# Reading a minibinder interface on a ChsH2 OB-fold domain

The starting design was a 70-residue minibinder that paired its first strand with a strand of the target and laid a helix across the neighbouring sheet. The target was a ChsH2 C-terminal OB-fold domain-containing protein from Actinomycetes.

Target sequence: MTLIPIVRDEHSAPFFDGAAEGRLMLRYSPSSGEWSEPAALVCSVTQARDLEWRPAAGVGELVSWTVRPGRRGEDGRRAPDQVIGIVETAEGPWLTLRLVDAAGRGLAAGMAVRVDFVRPEGGEAMPVGRVSG

Starting binder: EPLRLIIGQRDPVSGRNYRFAVTAPPDGLFTARPVGVDDNDDPDETPDPSPELLADVRAHIRRFLRLLRQ

This is the structural model for those sequences.
């Protein structure tokens, strides 16, 4: 519920339509002026039921991050590290995003993050984070 | 097979950037041990994190584990 939608359905279709165009879509309550995460059904602050999809700026800052070291395969090669970050968007909502090109970098809370999109073969474009130096 | 992670987060009290080593068995409780702060990765020189940081880190570990186990 607190995460980015994984599967397209009637409620999440605008998120994926935006992602296909490189736009981060978030939920916005006109009555409260507050933004909410993509999976929200009601405003996270006022519980108003007037959420709209709106394009967000696509920027935020790193709150927390984790690295899962890559495992070695039977051929002795090491899989790439997986890096995931919790990002506070400029509009307020937190997103948990895979961080691309972040392995081996010194990460710290407060670093700027730009939301980008990648499309797996046969799937929807999905948001990822790029940490600015 | 336990999942092993490094997690980094700022301590809200000290402002310092901590790193924790996390071990998370598939059917057990996870552990989190401070292993570095700022540019120093010596666990023996890592000061105790604030209670505020410990609470935040535990919540964030649960969030990360949910994603990594999918």

All structures and binding outcomes were computed rather than measured.

Binder Ile6 and Gly8 made backbone hydrogen bonds with target Val67 and Trp65, while binder Arg10 and Asn17 reached the target loop at Ala109. From the helix, His60, Arg63, Phe64, Leu67 and Leu68 covered a partly hydrophobic surface around target Ile84 and Ile86.

## 1. Leucine 29 to threonine, leucine 67 to valine

This variant was predicted to bind far more tightly than the start. Position 29, in a loop, had no lasting target contact with either side chain. In the helix, the shorter Val67 kept target Thr96 but left Ile84. Its location made it the likelier contributor, and both mutations were carried forward.

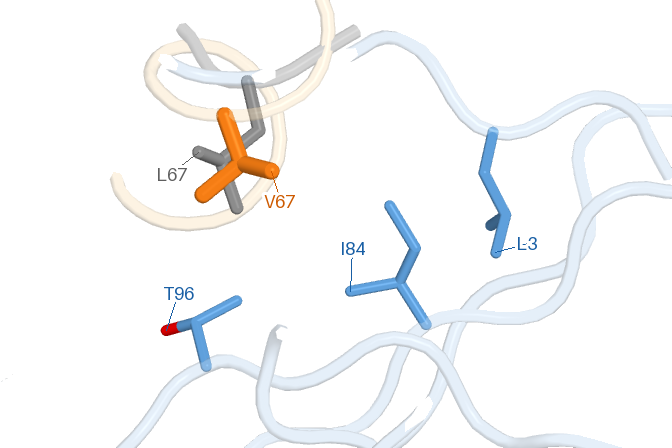
Leucine 67 (gray) to valine (orange), with target Leu3, Ile84 and Thr96 in blue. These views use one predicted model apiece and draw its polar contacts as dashes; a bond that most other predictions lack is treated as absent in the text.

## 2. Histidine 60 to phenylalanine, leucine 68 to arginine

The calculation strongly disfavored this pair and could not place the binder reliably. Phenylalanine could not supply the histidine's hydrogen bond to target Ser64, and the new arginine may have been repelled by target Arg68.

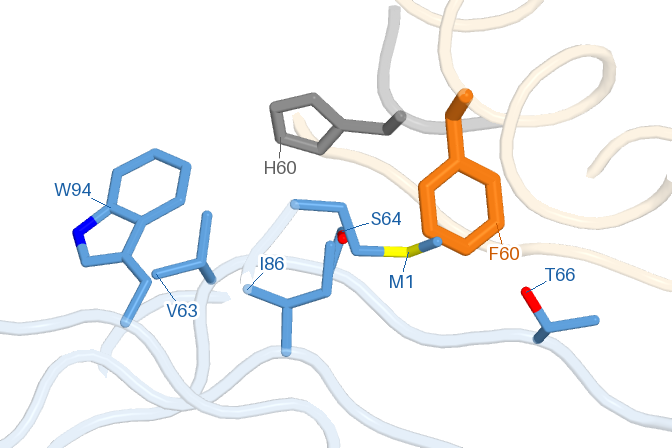
Histidine 60 to phenylalanine, near target Ser64, Ile86 and Trp94.

## 3. Isoleucine 6 to tyrosine, glycine 8 to arginine

These mutations came out far behind in the prediction, with no dependable binding arrangement. Both original residues had paired with the target strand, so the added bulk may have obstructed the close approach that backbone hydrogen bonds require.

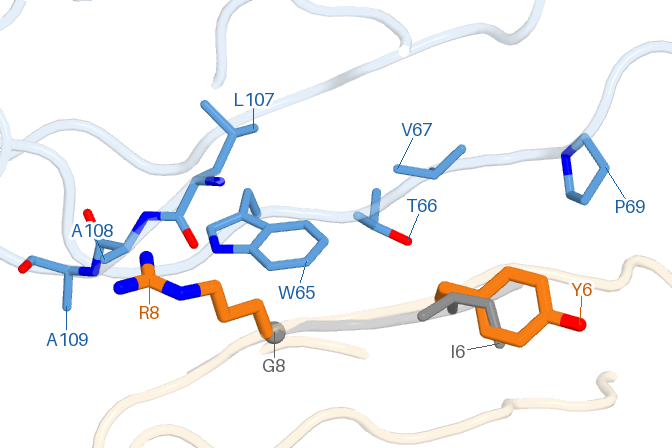
Isoleucine 6 to tyrosine and glycine 8 to arginine, overlaid on the earlier pose beside target Trp65, Thr66 and Val67.

## 4. Glutamine 9 to methionine, phenylalanine 64 to leucine

Weaker binding was predicted. The phenylalanine ring had spanned target Ser64 to Thr66 and Ile84 to Ile86, whereas leucine reached only Thr66. Met9 merely grazed target Ser64, where glutamine had rested. Either loss of packing could have mattered.

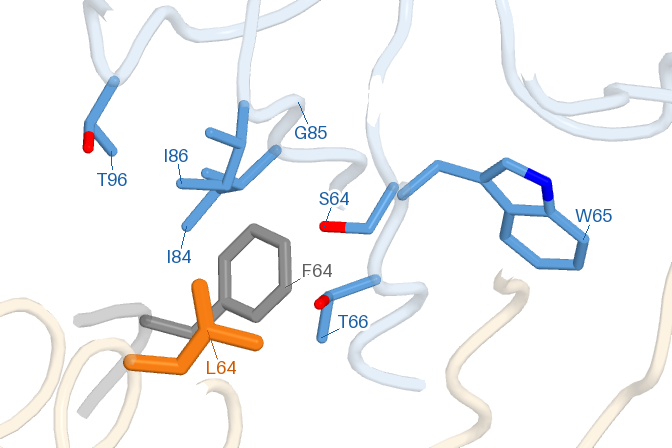
Phenylalanine 64 to leucine, facing target Trp65, Thr66, Ile84 and Ile86.

## 5. Histidine 60 to asparagine

This mutation was predicted to be helpful and was kept. The smaller side chain retained target Ile86 but gave up Ser64 and Trp94. Meanwhile, binder Gln9 and the Gly8 backbone gained hydrogen bonds to target Ser64, which may have compensated.

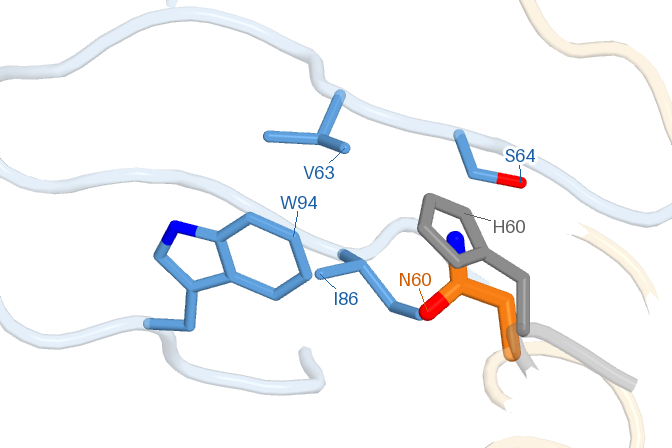
Histidine 60 to asparagine, beside target Ser64, Ile86 and Trp94.

## 6. Isoleucine 7 to histidine

The variant came out ahead in the prediction and became the best design so far. On the first strand, packing against target Thr66 gave way to a hydrogen bond, plausibly suiting that polar residue. The bonds from binder Gly8 and Gln9 to target Ser64 disappeared again.

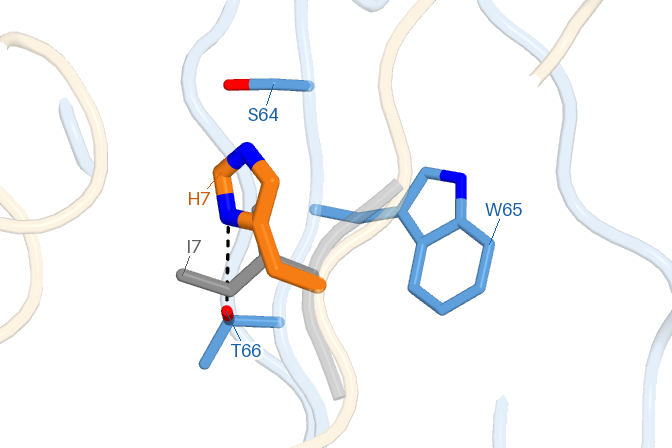
Isoleucine 7 to histidine, along target Ser64, Trp65 and Thr66.

## 7. Glutamine 9 to tyrosine

Predicted binding was much worse. Tyrosine lay against target Ser64 as glutamine had, but binder Asn17 lost its hydrogen bond to target Ala109, and binder Arg63 left target Thr2. The larger ring may have shifted the binder.

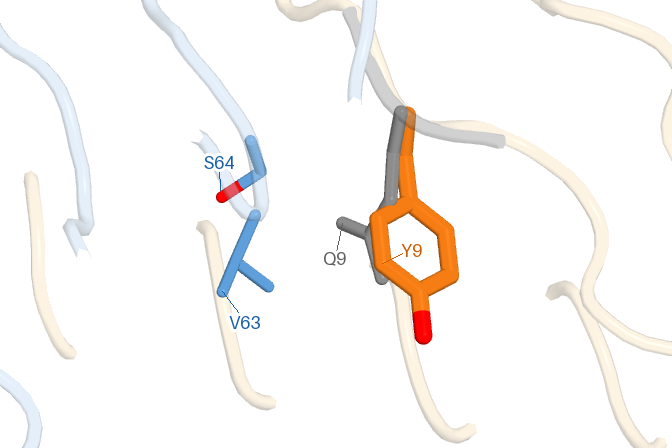
Glutamine 9 to tyrosine, next to target Val63 and Ser64.

## 8. Histidine 7 to alanine, asparagine 60 to histidine

The calculation favored this pair, and both mutations were carried forward. Ala7 only brushed target Trp65 and Thr66, losing the hydrogen bond. His60 kept a bond to target Ser64 that Asn60 had by then acquired, and restored packing against Ser64 and Trp94. Since asparagine was favored in variant 5, the preference at position 60 may depend on position 7, or alanine may have supplied the gain.

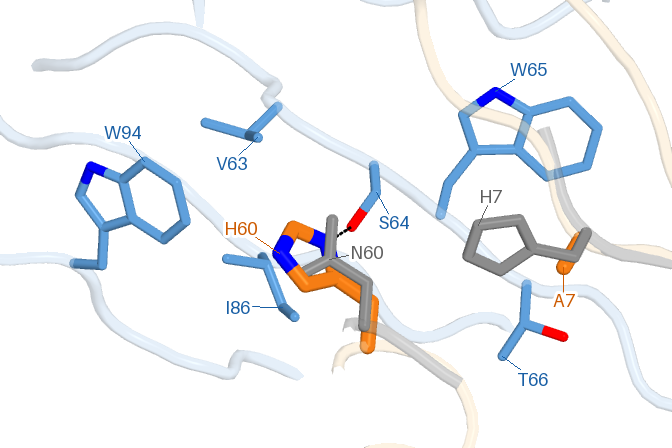
Histidine 7 to alanine and asparagine 60 to histidine, with target Ser64, Thr66, Ile86 and Trp94.

## 9. Arginine 63 to glutamine, leucine 68 to valine

This variant was predicted to bind far more weakly. Gln63 hydrogen-bonded to target Thr96 but lost Ile86, while Val68 scarcely reached leucine's target partners, Arg68, Gln82 and Ile84. Shortening both side chains probably loosened the helix's fit.

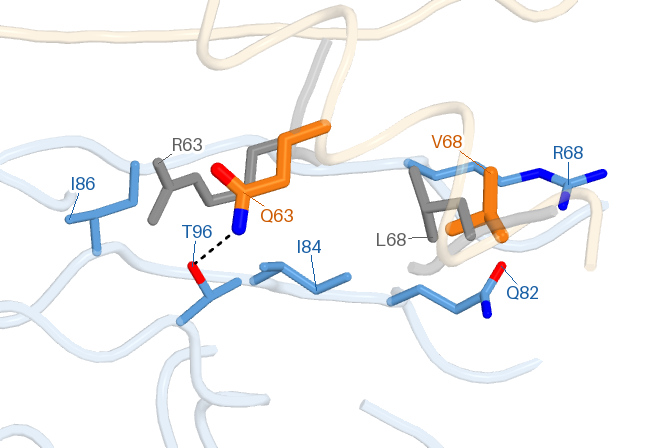
Arginine 63 to glutamine and leucine 68 to valine, with target Arg68, Gln82, Ile84, Ile86 and Thr96.

## 10. Phenylalanine 64 to histidine

The change was predicted to be harmful. Histidine preserved most of the ring's contacts and added hydrogen bonds to target Ser64 and Thr66, although binder Ile6 lost its bond to the latter. Burying a polar group means stripping away its water, a cost the new bonds may not have repaid.

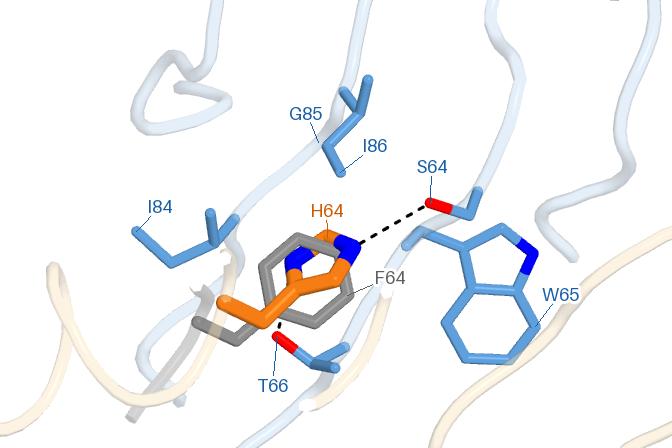
Phenylalanine 64 to histidine, among target Ser64, Thr66, Ile84 and Ile86.

## 11. Leucine 68 to tryptophan

Predicted binding was essentially unchanged, so leucine stayed. Tryptophan kept the same target partners and added a hydrogen bond to Thr66, but binder Ile6 and Arg19 lost contact with target Trp65. Gains and losses may have cancelled.

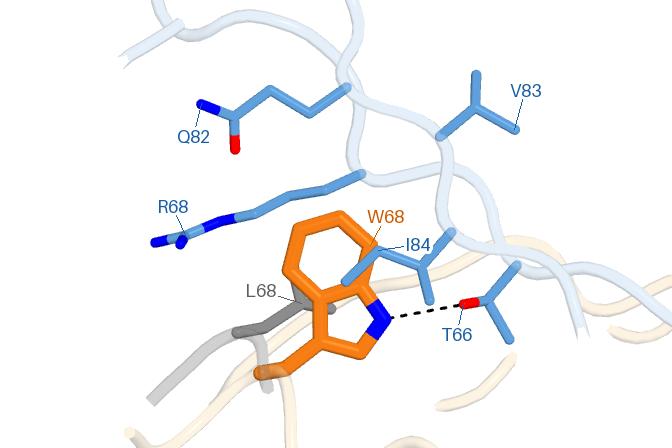
Leucine 68 to tryptophan, near target Thr66, Arg68, Gln82 and Ile84.

## 12. Leucine 5 to tyrosine, arginine 63 to leucine

The prediction put this pair far behind the best design so far. Tyr5 kept target Arg68 and added Thr66, while Leu63 kept target Ile86 but lost Thr96. These modest contact changes did not explain so large a drop.

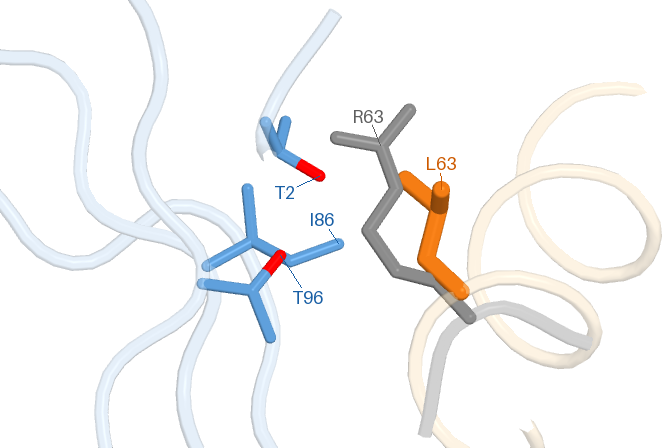
Arginine 63 to leucine, with target Thr2, Ile86 and Thr96.

## 13. Valine 67 to leucine

Restoring leucine was strongly disfavored by the calculation. Valine had by now settled against target Ile84, whereas leucine met target Leu3 instead, and binder Phe64 lost target Ser64. The longer side chain perhaps displaced the helix. This single mutation supported valine as a source of the gain in variant 1.

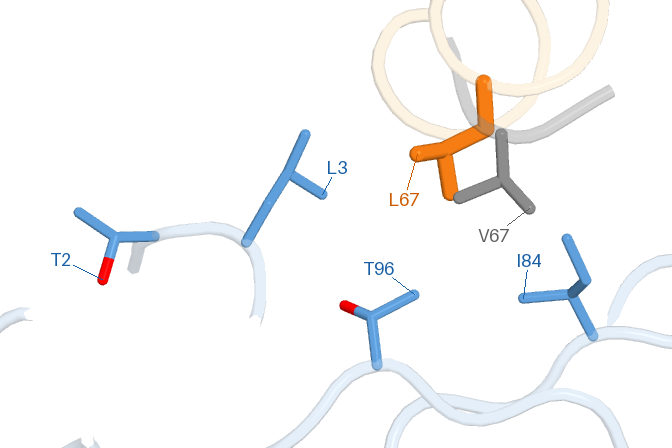
Valine 67 to leucine, beside target Leu3, Ile84 and Thr96.

## 14. Histidine 60 to glutamine

This variant was predicted to bind worse. Glutamine retained target Ile86 but lost Trp94 and the Ser64 hydrogen bond. Asparagine had shed the same contacts in variant 5 and been favored, but this time the binder strand gained no compensating bonds, which may explain the difference.

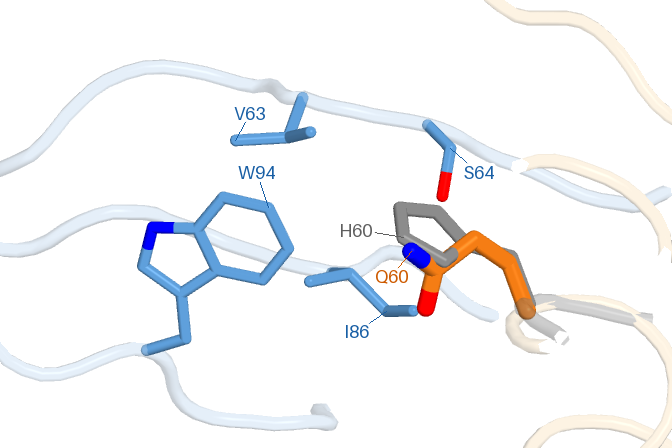
Histidine 60 to glutamine, facing target Ser64, Ile86 and Trp94.

## 15. Histidine 60 to tryptophan

Much weaker binding was predicted. Tryptophan touched target Ser64 and Ile86 without the hydrogen bond or the Trp94 contact. Binder Leu3 also left target Arg68, suggesting that the bulky ring disturbed the wider fit.

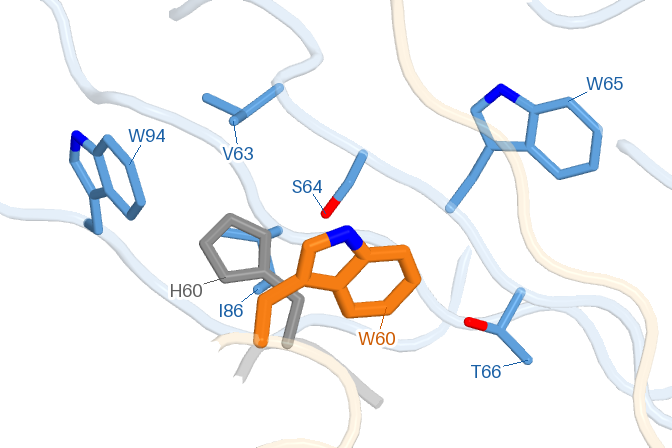
Histidine 60 to tryptophan, among target Ser64, Trp65, Ile86 and Trp94.

## 16. Isoleucine 6 to threonine, asparagine 17 to isoleucine

Together these were predicted to be harmful. Thr6 preserved the backbone bonds but no longer leaned against target Trp65. On the second strand, Ile17 traded the hydrogen bond to target Ala109 for contact with Trp65 and Ala108, apparently too little to cover the losses.

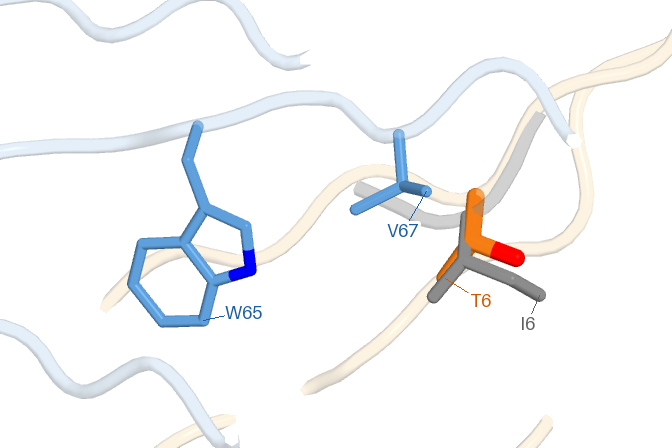
Isoleucine 6 to threonine, beside target Trp65 and Val67.

## 17. Leucine 68 to isoleucine

The swap was predicted to be harmless but offered no gain, and leucine remained. Isoleucine held target Arg68 and Ile84 while releasing Gln82, suggesting that this last contact was dispensable.

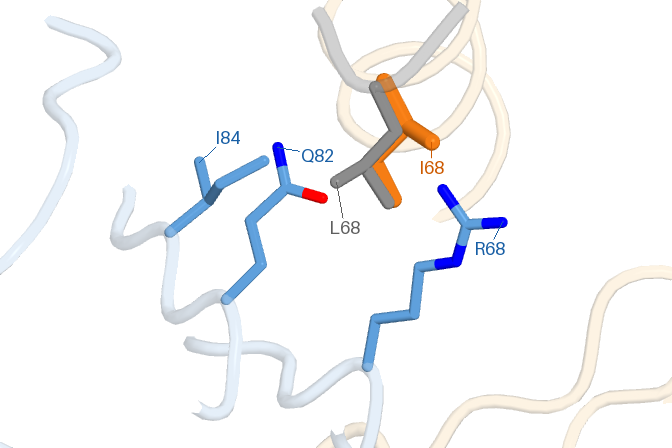
Leucine 68 to isoleucine, with target Arg68, Gln82 and Ile84.

## 18. Isoleucine 6 to leucine, leucine 68 to aspartate

This pair fell far behind in the prediction. Leu6 kept target Trp65 but lost the backbone bond to Thr66. Asp68 formed a salt bridge with target Arg68 yet left Gln82 and Ile84, and binder Phe64 lost part of its packing. The charge pair apparently could not offset these losses.

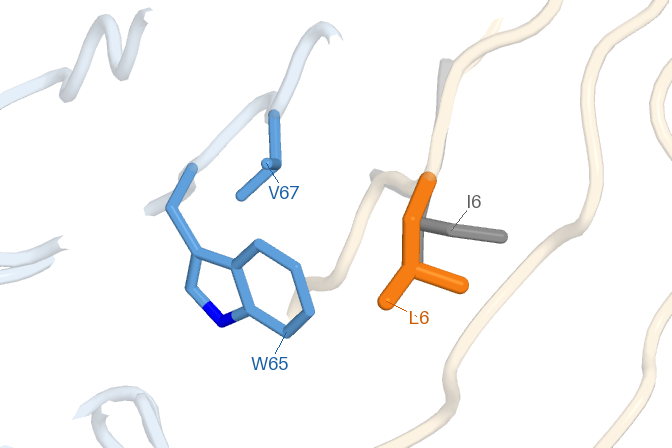
Isoleucine 6 to leucine, next to target Trp65 and Val67.

## What this target wants from a binder

Variant 8 was the best overall and was predicted to bind far more tightly than the start, from which it differed by Ala7, Thr29 and Val67.

Final binder: EPLRLIAGQRDPVSGRNYRFAVTAPPDGTFTARPVGVDDNDDPDETPDPSPELLADVRAHIRRFLRVLRQ

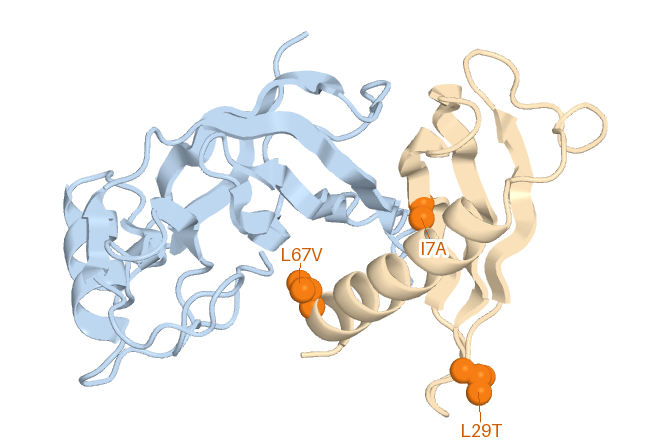
The final complex, with the target pale blue, the binder pale orange and side chains that differ from the start as orange spheres.

The predictions favor a binder strand paired with target Trp65 to Val67, with Ile6 against the tryptophan and Gly8 leaving room for close approach. Alanine suffices at position 7 alongside His60. Glutamine is preferred to tyrosine at position 9, and binder Arg10 and Asn17 supply hydrogen bonds to the backbone of target Ala109.

On the helix, they favor a nonpolar ring at position 64, compact valine at 67, and a hydrophobic residue at least as large as leucine at 68. Position 60 suits histidine or, in some contexts, asparagine. Arginine at 63 spans target Ile86 and Thr96, although it was never replaced alone. The predictions argue against large hydrophobic rings at 60 and, on the evidence of paired mutations only, against bulk at 6 and 8 or charge at 68.